# Nanobody design against the flagellar protein FliT

Target, FliT from a Gammaproteobacteria bacterium: MSYSEPLWSKVIMMTDKMLDHARQEHWPDVTVIESQRQVLIKQCFDSSTALSALATVRDNIMQVMRVDKEISQLCEKKRASIAIDLNGQRHSRKACQSYQQCG

Starting binder, a 120-residue nanobody (VHH): QVQLVETGGGLVQAGGSLRLSCAASGNISSIILMGWFRQAPGKQRELVAAIFSIGIAGYADSVKGRFTISRDNTKGSVYLQMNSLKPEDTAVYYCAAILDWRSLTDYDYWGRGTQVTVSS

Predicted starting complex, target first:
């Protein structure tokens, strides 16, 4: 599958930058880029977007979400590490459910 | 294990609005896609709107322009704002979730539904 739109190239680039920052534990930068990515996404998808259009861009969506999942796992690993250091074995499942809550 | 609970259904006159809510609990960090289905008496259940965790959403032709699906990632909640309601929107509305996306119609978890009735 080829990327047919500048949108997906830019969304992928932003997503890759988010992963780079997450690996360096630069969590505020991840949050800023995610917010910018959301603005771009909302400009392209609105209440008139058909379900069939989602099927057309499915592979692009899945690529982004796989990277987002990796970022979330890095965030959870960091929060678990902090909890162990401060508190022994204590761990709250609510501690990091999204990368917006890391840092 | 994910549990889904719908609220916000009720009786409304044609042209009116309702906002449905879906509260998810359990292993909600793994949810990839959430959607709203509806089933009218004597009809098959149909997907009316779906939203990915990154905020990309789509709508059935019968509702686009009138319904808006949204998601609160911090609460794991999904909403369906229904405007310009018509009698043909009368149905039980179900919230559903996918943890491992395989298709837009193969959902892993379902709520019990909430009745929406639009009178003329």
């Amino acid at each position: 599958m080829s990327y047919s739109e500048p949108l997906w190239s830019k969304v992928i680039m932003m997503t890759d930058k988010m992963l780079d920052h997450a690996r360096q534990e630069h969590w505020p930068d991840v949050t800023v880029i995610e917010s910018q990515r959301q603005v771009l996404i909302k400009q392209c998808f609105d209440s008139s977007t058909a379900l069939s259009a989602l099927a057309t861009v499915r592979d692009n969506i899945m690529q982004v979400m796989r990277v987002d999942k990796e970022i979330s796992q890095l965030c959870e690993k960091k929060r678990a590490s902090i909890a162990i250091d401060l508190n022994g074995q204590r761990h709250s499942r609510k501690a990091c459910q999204s990368y917006q809550q890391c840092g | 294990q994910v549990q889904l609970v719908e609220t916000g259904g009720g009786l409304v006159q044609a042209g009116g609005s309702l906002r449905l809510s879906c509260a998810a609990s359990g292993n909600i960090s793994s949810i990839i896609l959430m959607g709203w289905f509806r089933q009218a008496p004597g009809k098959q259940r149909e997907l009316v709107a779906a939203i990915f965790s990154i905020g990309i959403a789509g709508y059935a032709d019968s509702v686009k322009g009138r319904f808006t699906i949204s998601r609160d990632n911090t609460k794991g909640s999904v909403y369906l704002q229904m405007n310009s309601l018509k009698p043909e929107d009368t149905a039980v509305y179900y919230c559903a979730a996918i943890l491992d996306w395989r298709s837009l119609t193969d959902y892993d978890y379902w709520g019990r539904g909430t009745q929406v009735t639009v009178s003329s």

The site comprised a helical FliT surface, including Trp8, Ile41, Ile61 and Met65, and a neighbouring loop from Phe45 to Ala50. The binder's CDR2 covered the helices with Phe52, Ile54 and Ile56, while its Tyr59 formed backbone hydrogen bonds with target Thr49 and Leu51. In CDR3, Trp101 lay against target Arg58 and Met62.

All structures and binding outcomes here came from computation, not measurement. Numbering is sequential along each chain, rather than by an antibody scheme. Each variant was built on and compared with the reference, the best design up to that point.

## The CDR2 face

S29E+I56Y was classified as neutral for predicted affinity, so the starting design remained the reference. Position 29 in CDR1 had no stable contact either way. Tyr56 kept target Trp8, Phe45 and Ile61, and exchanged Ile41 for Cys44, Leu54 and Val57, while binder Ile54 took up Ile41. This hydrophobic patch apparently accommodated a ring without rewarding it.

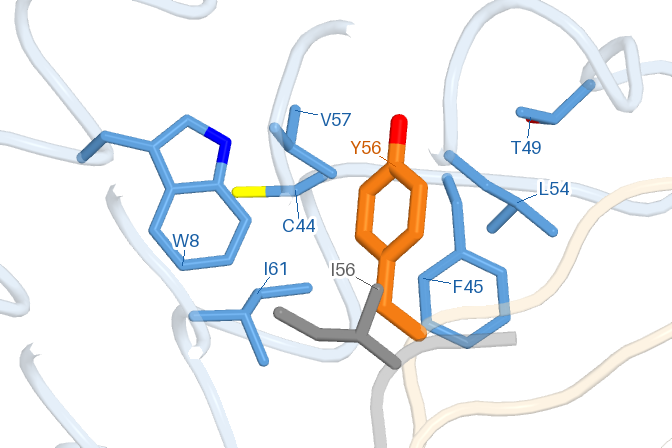
I56Y beside target Trp8, Phe45, Leu54 and Ile61, with the old side chain gray, the new one orange and target residues blue. Each close-up shows one of several predicted models, with close polar atoms joined by dashes; only those that persist from model to model count as bonds in the text.

With S53Y+Y59R, the binder was predicted to bind more readily, and this variant became the reference. Ser53 had only grazed target Met65, whereas Tyr53 packed against it and hydrogen-bonded to Asp68. Arg59 preserved the backbone pairing and shifted its packing from target Ser47 to Ser48, although framework Lys64 and Gly65 lost their loop contacts. Either mutation could have supplied the gain.

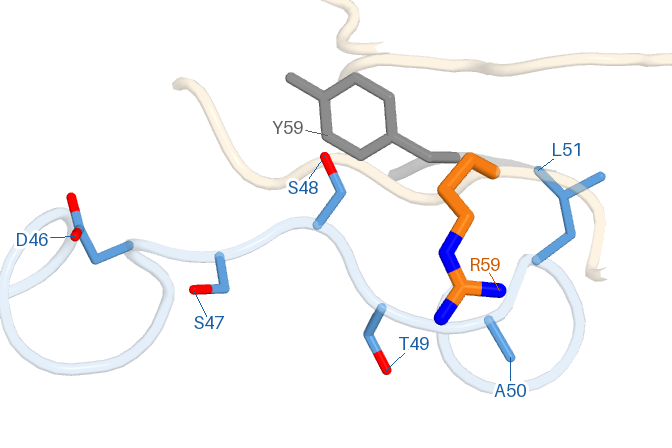
Y59R beside target Ser47, Ser48, Thr49 and Leu51.

For F52L+R59H, binding was expected to fall far below the reference. Leu52 retained target Ile61 but lost Leu54, and His59 merely brushed the loop, without the backbone hydrogen bonds to target Thr49 and Leu51. Loosening two parts of CDR2 together probably explained the drop.

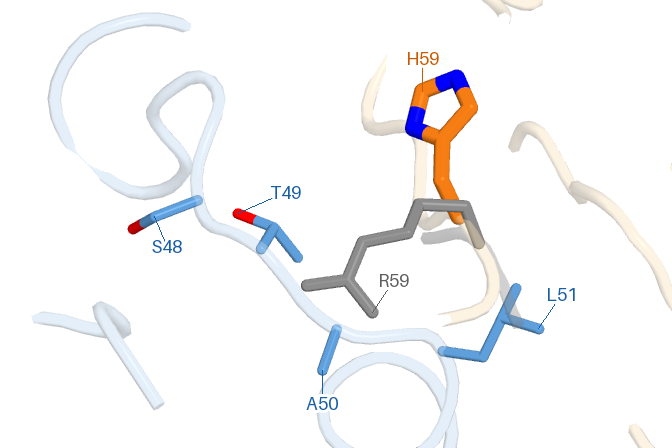
R59H beside target Ser48, Thr49, Ala50 and Leu51.

F52V+W101E was classified as strongly reducing predicted affinity. The smaller Val52 reached target Ile61 but not Leu54. Trp101 had packed against target Arg58 and hydrogen-bonded to it through the backbone, whereas Glu101 made no lasting contact despite its complementary charge. Binder Leu104 moved onto Arg58, apparently a poor substitute for the broad indole ring.

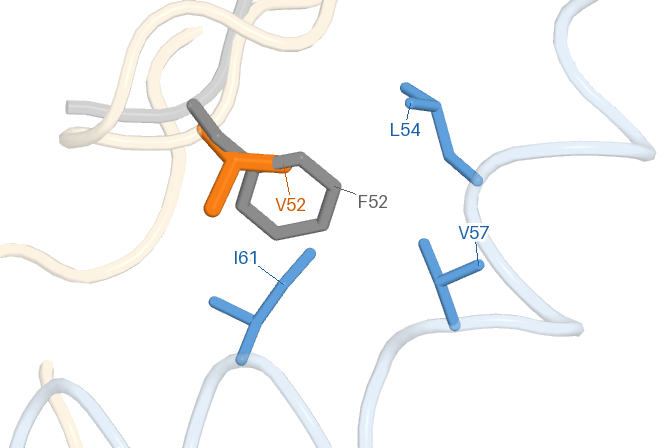
F52V beside target Leu54, Val57 and Ile61.

## The loop edge and adjoining helices

The A57T+G58A binder was predicted to bind far less readily. Both CDR2 positions had only skimmed FliT. Thr57 now hydrogen-bonded to target Ser48 and the Thr49 backbone, and Ala58 packed against target Leu51 and Leu54, but binder Trp101 lost its packing on target Arg58. The added bulk may have wedged CDR3 away.

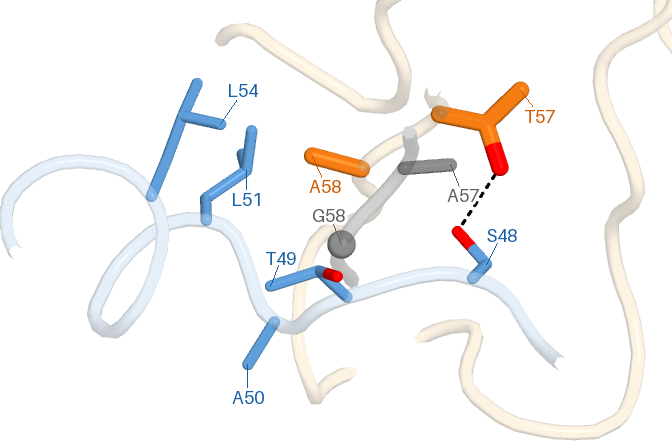
G58A+A57T beside target Ser48, Thr49, Leu51 and Leu54.

With F52R+R59P, binding was expected to decrease sharply, and no reliable pose emerged. Arginine put a charge where Phe52 had met target Leu54 and Ile61. Proline lacks the amide hydrogen needed for full backbone pairing with target Thr49 and Leu51. Either was a plausible cause.

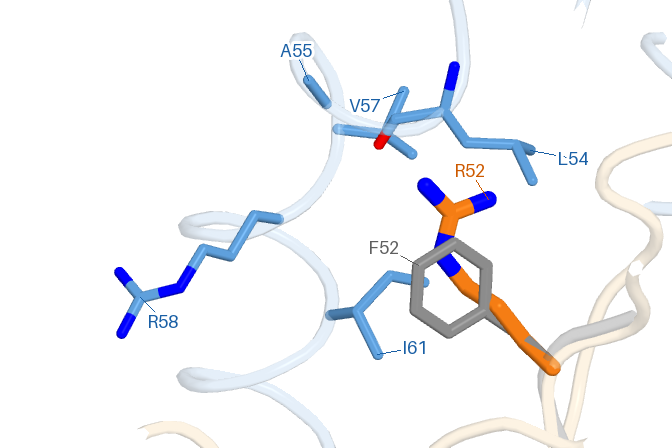
F52R laid onto the earlier design's pose, beside target Leu54, Arg58 and Ile61.

G58S+R59Y caused a large loss of predicted affinity. The pose shifted, neither position kept a stable contact, and binder Ile54 lost its backbone hydrogen bond to target Gln38. Since Tyr59 had paired with the loop in the starting design, suspicion fell on Ser58, which might have crowded a space suited to glycine.

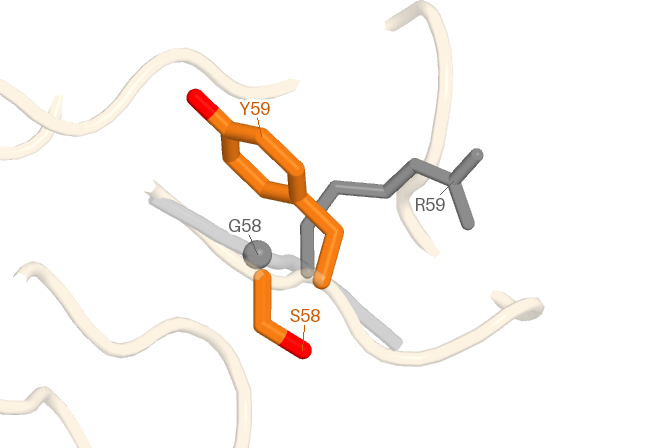
R59Y+G58S, with the old binder laid onto the new pose and no target residue near enough to draw.

F52W+Y53H was predicted to bind less readily than the reference. Trp52 kept target Ile61 but traded Leu54 for Met65. His53 still packed on Met65, without the hydrogen bond Tyr53 had made to target Asp68. The bulkier tryptophan may have fitted less well, or the shorter histidine may have fallen short.

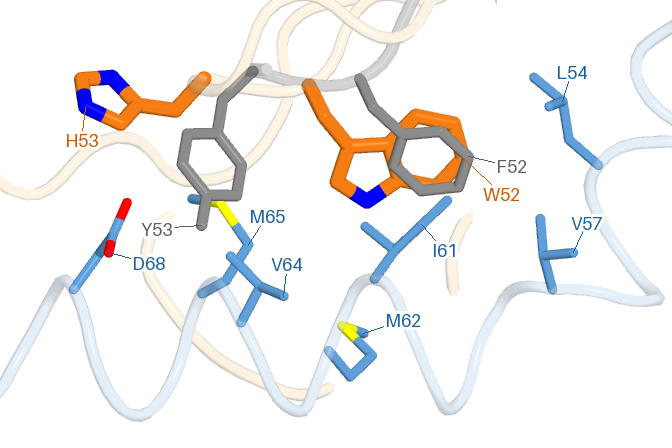
F52W+Y53H beside target Leu54, Ile61, Met65 and Asp68.

For Y53R+I56M+G58T+L104F, expected binding dropped steeply, with no dependable pose. The mutations replaced the binder's contacts with target Met65 and Asp68 (Tyr53), Trp8, Ile41 and Phe45 (Ile56), and Ala55 (Leu104). No single cause could be separated, though this was another unfavorable variant with a side chain in place of Gly58.

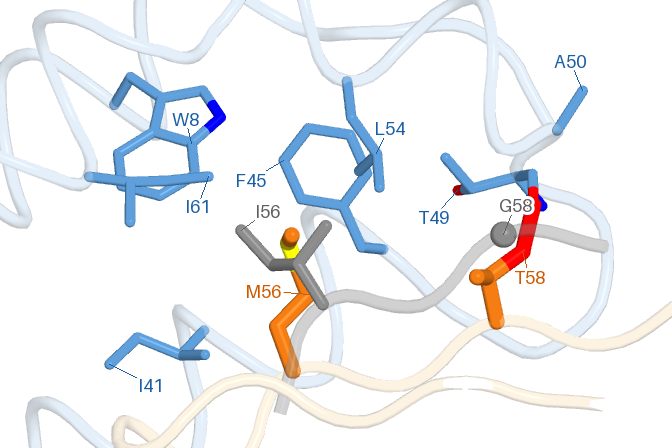
I56M+G58T beside target Trp8, Ile41, Phe45, Thr49 and Leu54.

I32W+R59H was classified as strongly affinity-reducing in the prediction. In CDR1, Ile32 had touched target Met62 and Met65, but Trp32 reached only Met62. His59 kept the backbone pairing without packing on target Ser48. The pose shifted and binder Trp101 lost its packing on target Arg58, perhaps because the large Trp32 displaced it.

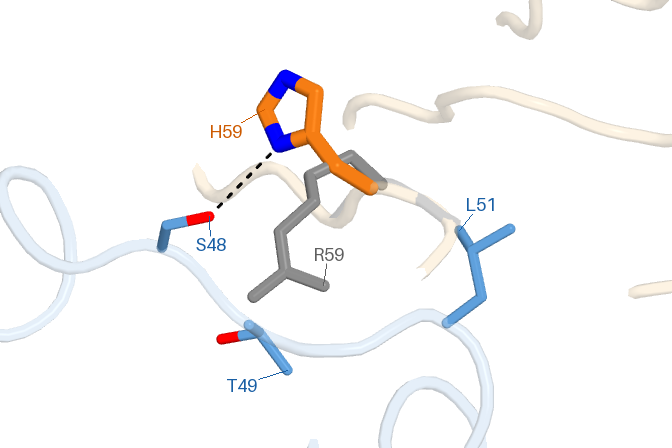
R59H beside target Ser48, Thr49 and Leu51, with the old binder laid onto the new pose.

## The margins of CDR2 and CDR3

Y53S+R102D was predicted to bind more readily and became the reference. Restoring Ser53 gave up the hydrogen bond to target Asp68 and most contact with Met65, and binder Ile54 lost its bond to target Gln38. Neither Arg102 nor Asp102 in CDR3 touched FliT steadily, so the contacts did not explain the gain. A more negative CDR3 might have suited nearby target Arg58.

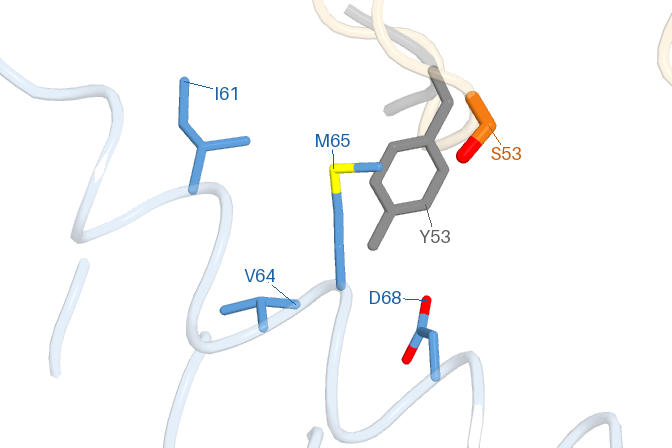
Y53S beside target Ile61, Val64, Met65 and Asp68.

With R59H+I98A, binding was expected to decrease. His59 kept the backbone pairing, but hydrogen-bonded to and packed on target Ser47, where Arg59 had engaged Ser48 and Ala50. Position 98 in CDR3 had no steady contact either way. Binder Trp101 gained contacts and Ile54 regained target Gln38, but lost packing, of binder Ile54 on target Ile41 and binder Ile56 on target Leu54, may have outweighed them.

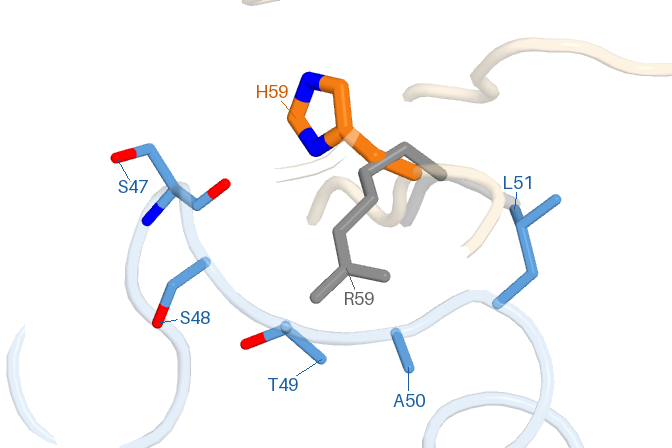
R59H beside target Ser47, Ser48, Thr49, Ala50 and Leu51.

F52L+A57T+R59H+I98A was classified as enhancing predicted affinity and became the reference. Leu52 held target Ile61 and Met65 as phenylalanine had, Thr57 only brushed the loop, His59 again engaged target Ser47, and Ala98 stayed out of contact. Binder Lys64 regained target Ser48, and Trp101 added packing on target Leu54 and a backbone hydrogen bond to Arg58.

Adding F52L+A57T had thus reversed the preceding variant's outcome, perhaps because a smaller residue 52 left room for Trp101. All four mutations had appeared in unfavorable variants, suggesting that their value depended on context.

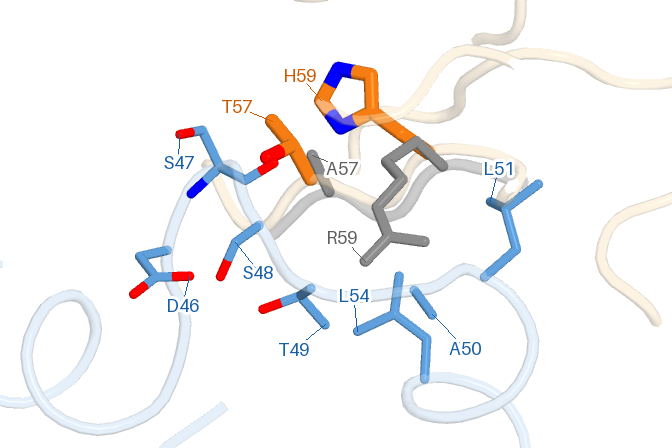
R59H+A57T beside target Asp46, Ser47, Thr49, Leu51 and Leu54.

## The hydrophobic patch and its rim

I56N+W101Q was predicted to bind far less readily and gave no trustworthy pose. Ile56 had packed against target Trp8, Ile41, Phe45, Leu54 and Ile61, while Trp101 had spanned target Leu54, Arg58, Ile61, Met62 and Met65. Polar amides were probably poor replacements on these largely nonpolar surfaces.

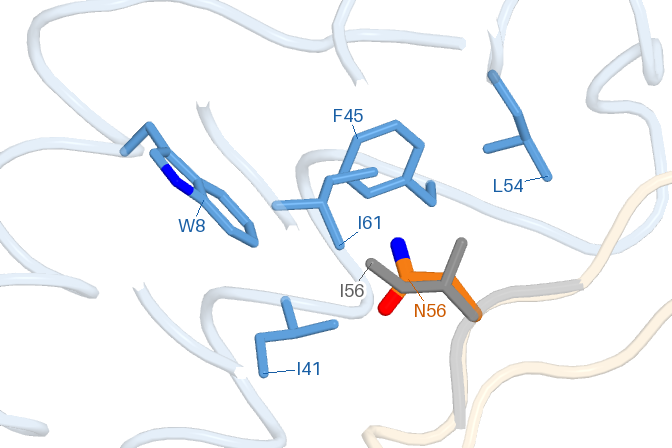
I56N laid onto the earlier design's pose, beside target Trp8, Ile41, Phe45, Leu54 and Ile61.

For A50T+T57L, binding was expected to decline. Both CDR2 positions went from glancing contact to packing, Thr50 on target Leu51 and Leu57 on target Ser47, and binder Ile54 regained its bond to target Gln38. However, His59 lost its packing on Ser47, suggesting that leucine competed with it for the loop.

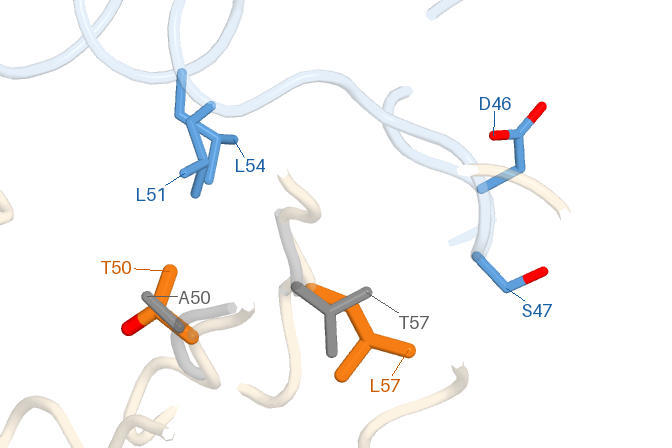
T57L+A50T beside target Asp46, Ser47, Leu51 and Leu54.

A50V+S53A+I54E+D100R greatly reduced predicted affinity and left no credible pose. Ala50, Ser53 and Asp100 had made only marginal contact, whereas Ile54 had packed on target Ile41 and Met65. Placing a carboxylate there was a likely cost, although the other mutations, including the charge reversal in CDR3, could have contributed.

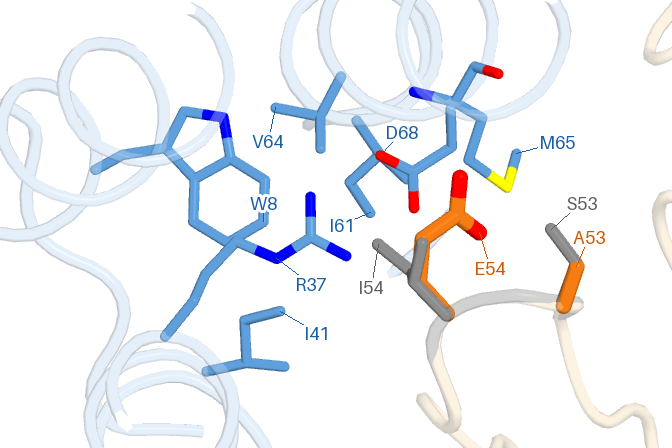
I54E+S53A laid onto the earlier design's pose, beside target Arg37, Ile41, Met65 and Asp68.

The L52M+I54S+W101S+L104W binder was predicted to bind much less readily, again without a reliable pose. Serines replaced two hydrophobic contacts, Ile54 on target Ile41 and Met65 and Trp101 along the helix. Met52 and a bulkier Trp104, at positions facing target Ile61 and Leu51 respectively, apparently could not compensate.

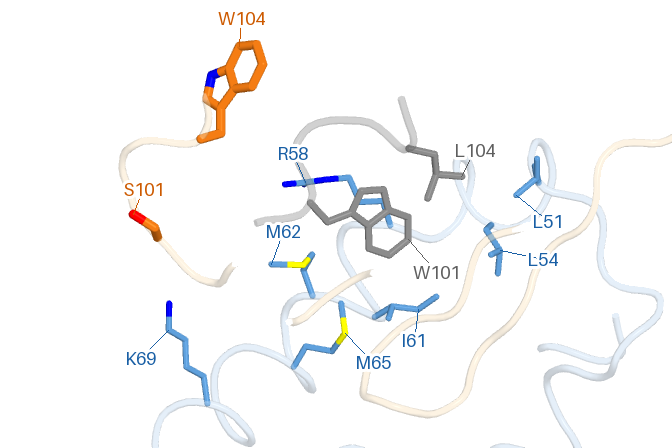
W101S+L104W laid onto the earlier design's pose, beside target Leu51, Leu54, Arg58, Met62 and Met65.

## The overall interface

The best design carried F52L+A57T+Y59H+I98A+R102D relative to the start. Its predicted binding was far better, and its interface was modelled with confidence.

Final sequence: QVQLVETGGGLVQAGGSLRLSCAASGNISSIILMGWFRQAPGKQRELVAAILSIGITGHADSVKGRFTISRDNTKGSVYLQMNSLKPEDTAVYYCAAALDWDSLTDYDYWGRGTQVTVSS

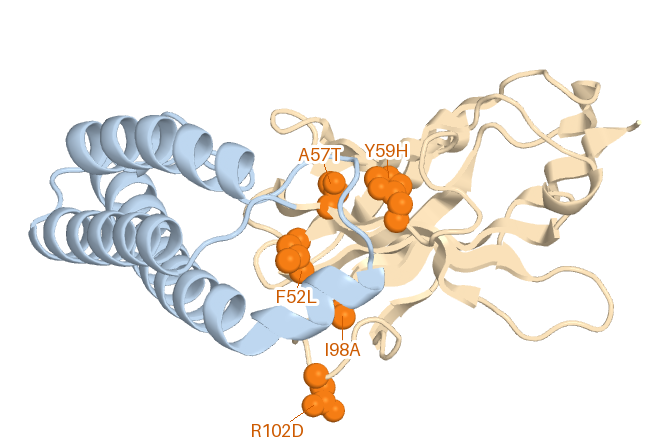
The final complex, with FliT pale blue, the binder pale orange and side chains differing from the start as orange spheres.

The predictions favored hydrophobic coverage of FliT's helices: binder Leu52 or Phe52 against target Ile61 and Met65, Ile54 against target Ile41 and Met65, Ile56 in the patch around target Trp8 and Phe45, and Trp101 along target Leu54 to Met65. Binder Ile32 on target Met62, and binder Leu47 and Leu104 on target Leu51, completed the surface.

At the loop, they favored backbone pairing between binder position 59 and target Thr49 and Leu51, with glycine retained at 58. Tyrosine, arginine and histidine could all sustain that pairing, but histidine was favored only alongside Leu52, Thr57 and Ala98. Asp102 accompanied a gain without steady contact.

The predictions disfavored variants with polar or charged replacements at binder positions 52, 54, 56 or 101, proline at 59, a side chain at 58, or extra bulk at 32 or 50, although each was tested only in combination. New local contacts were not enough when packing elsewhere was lost.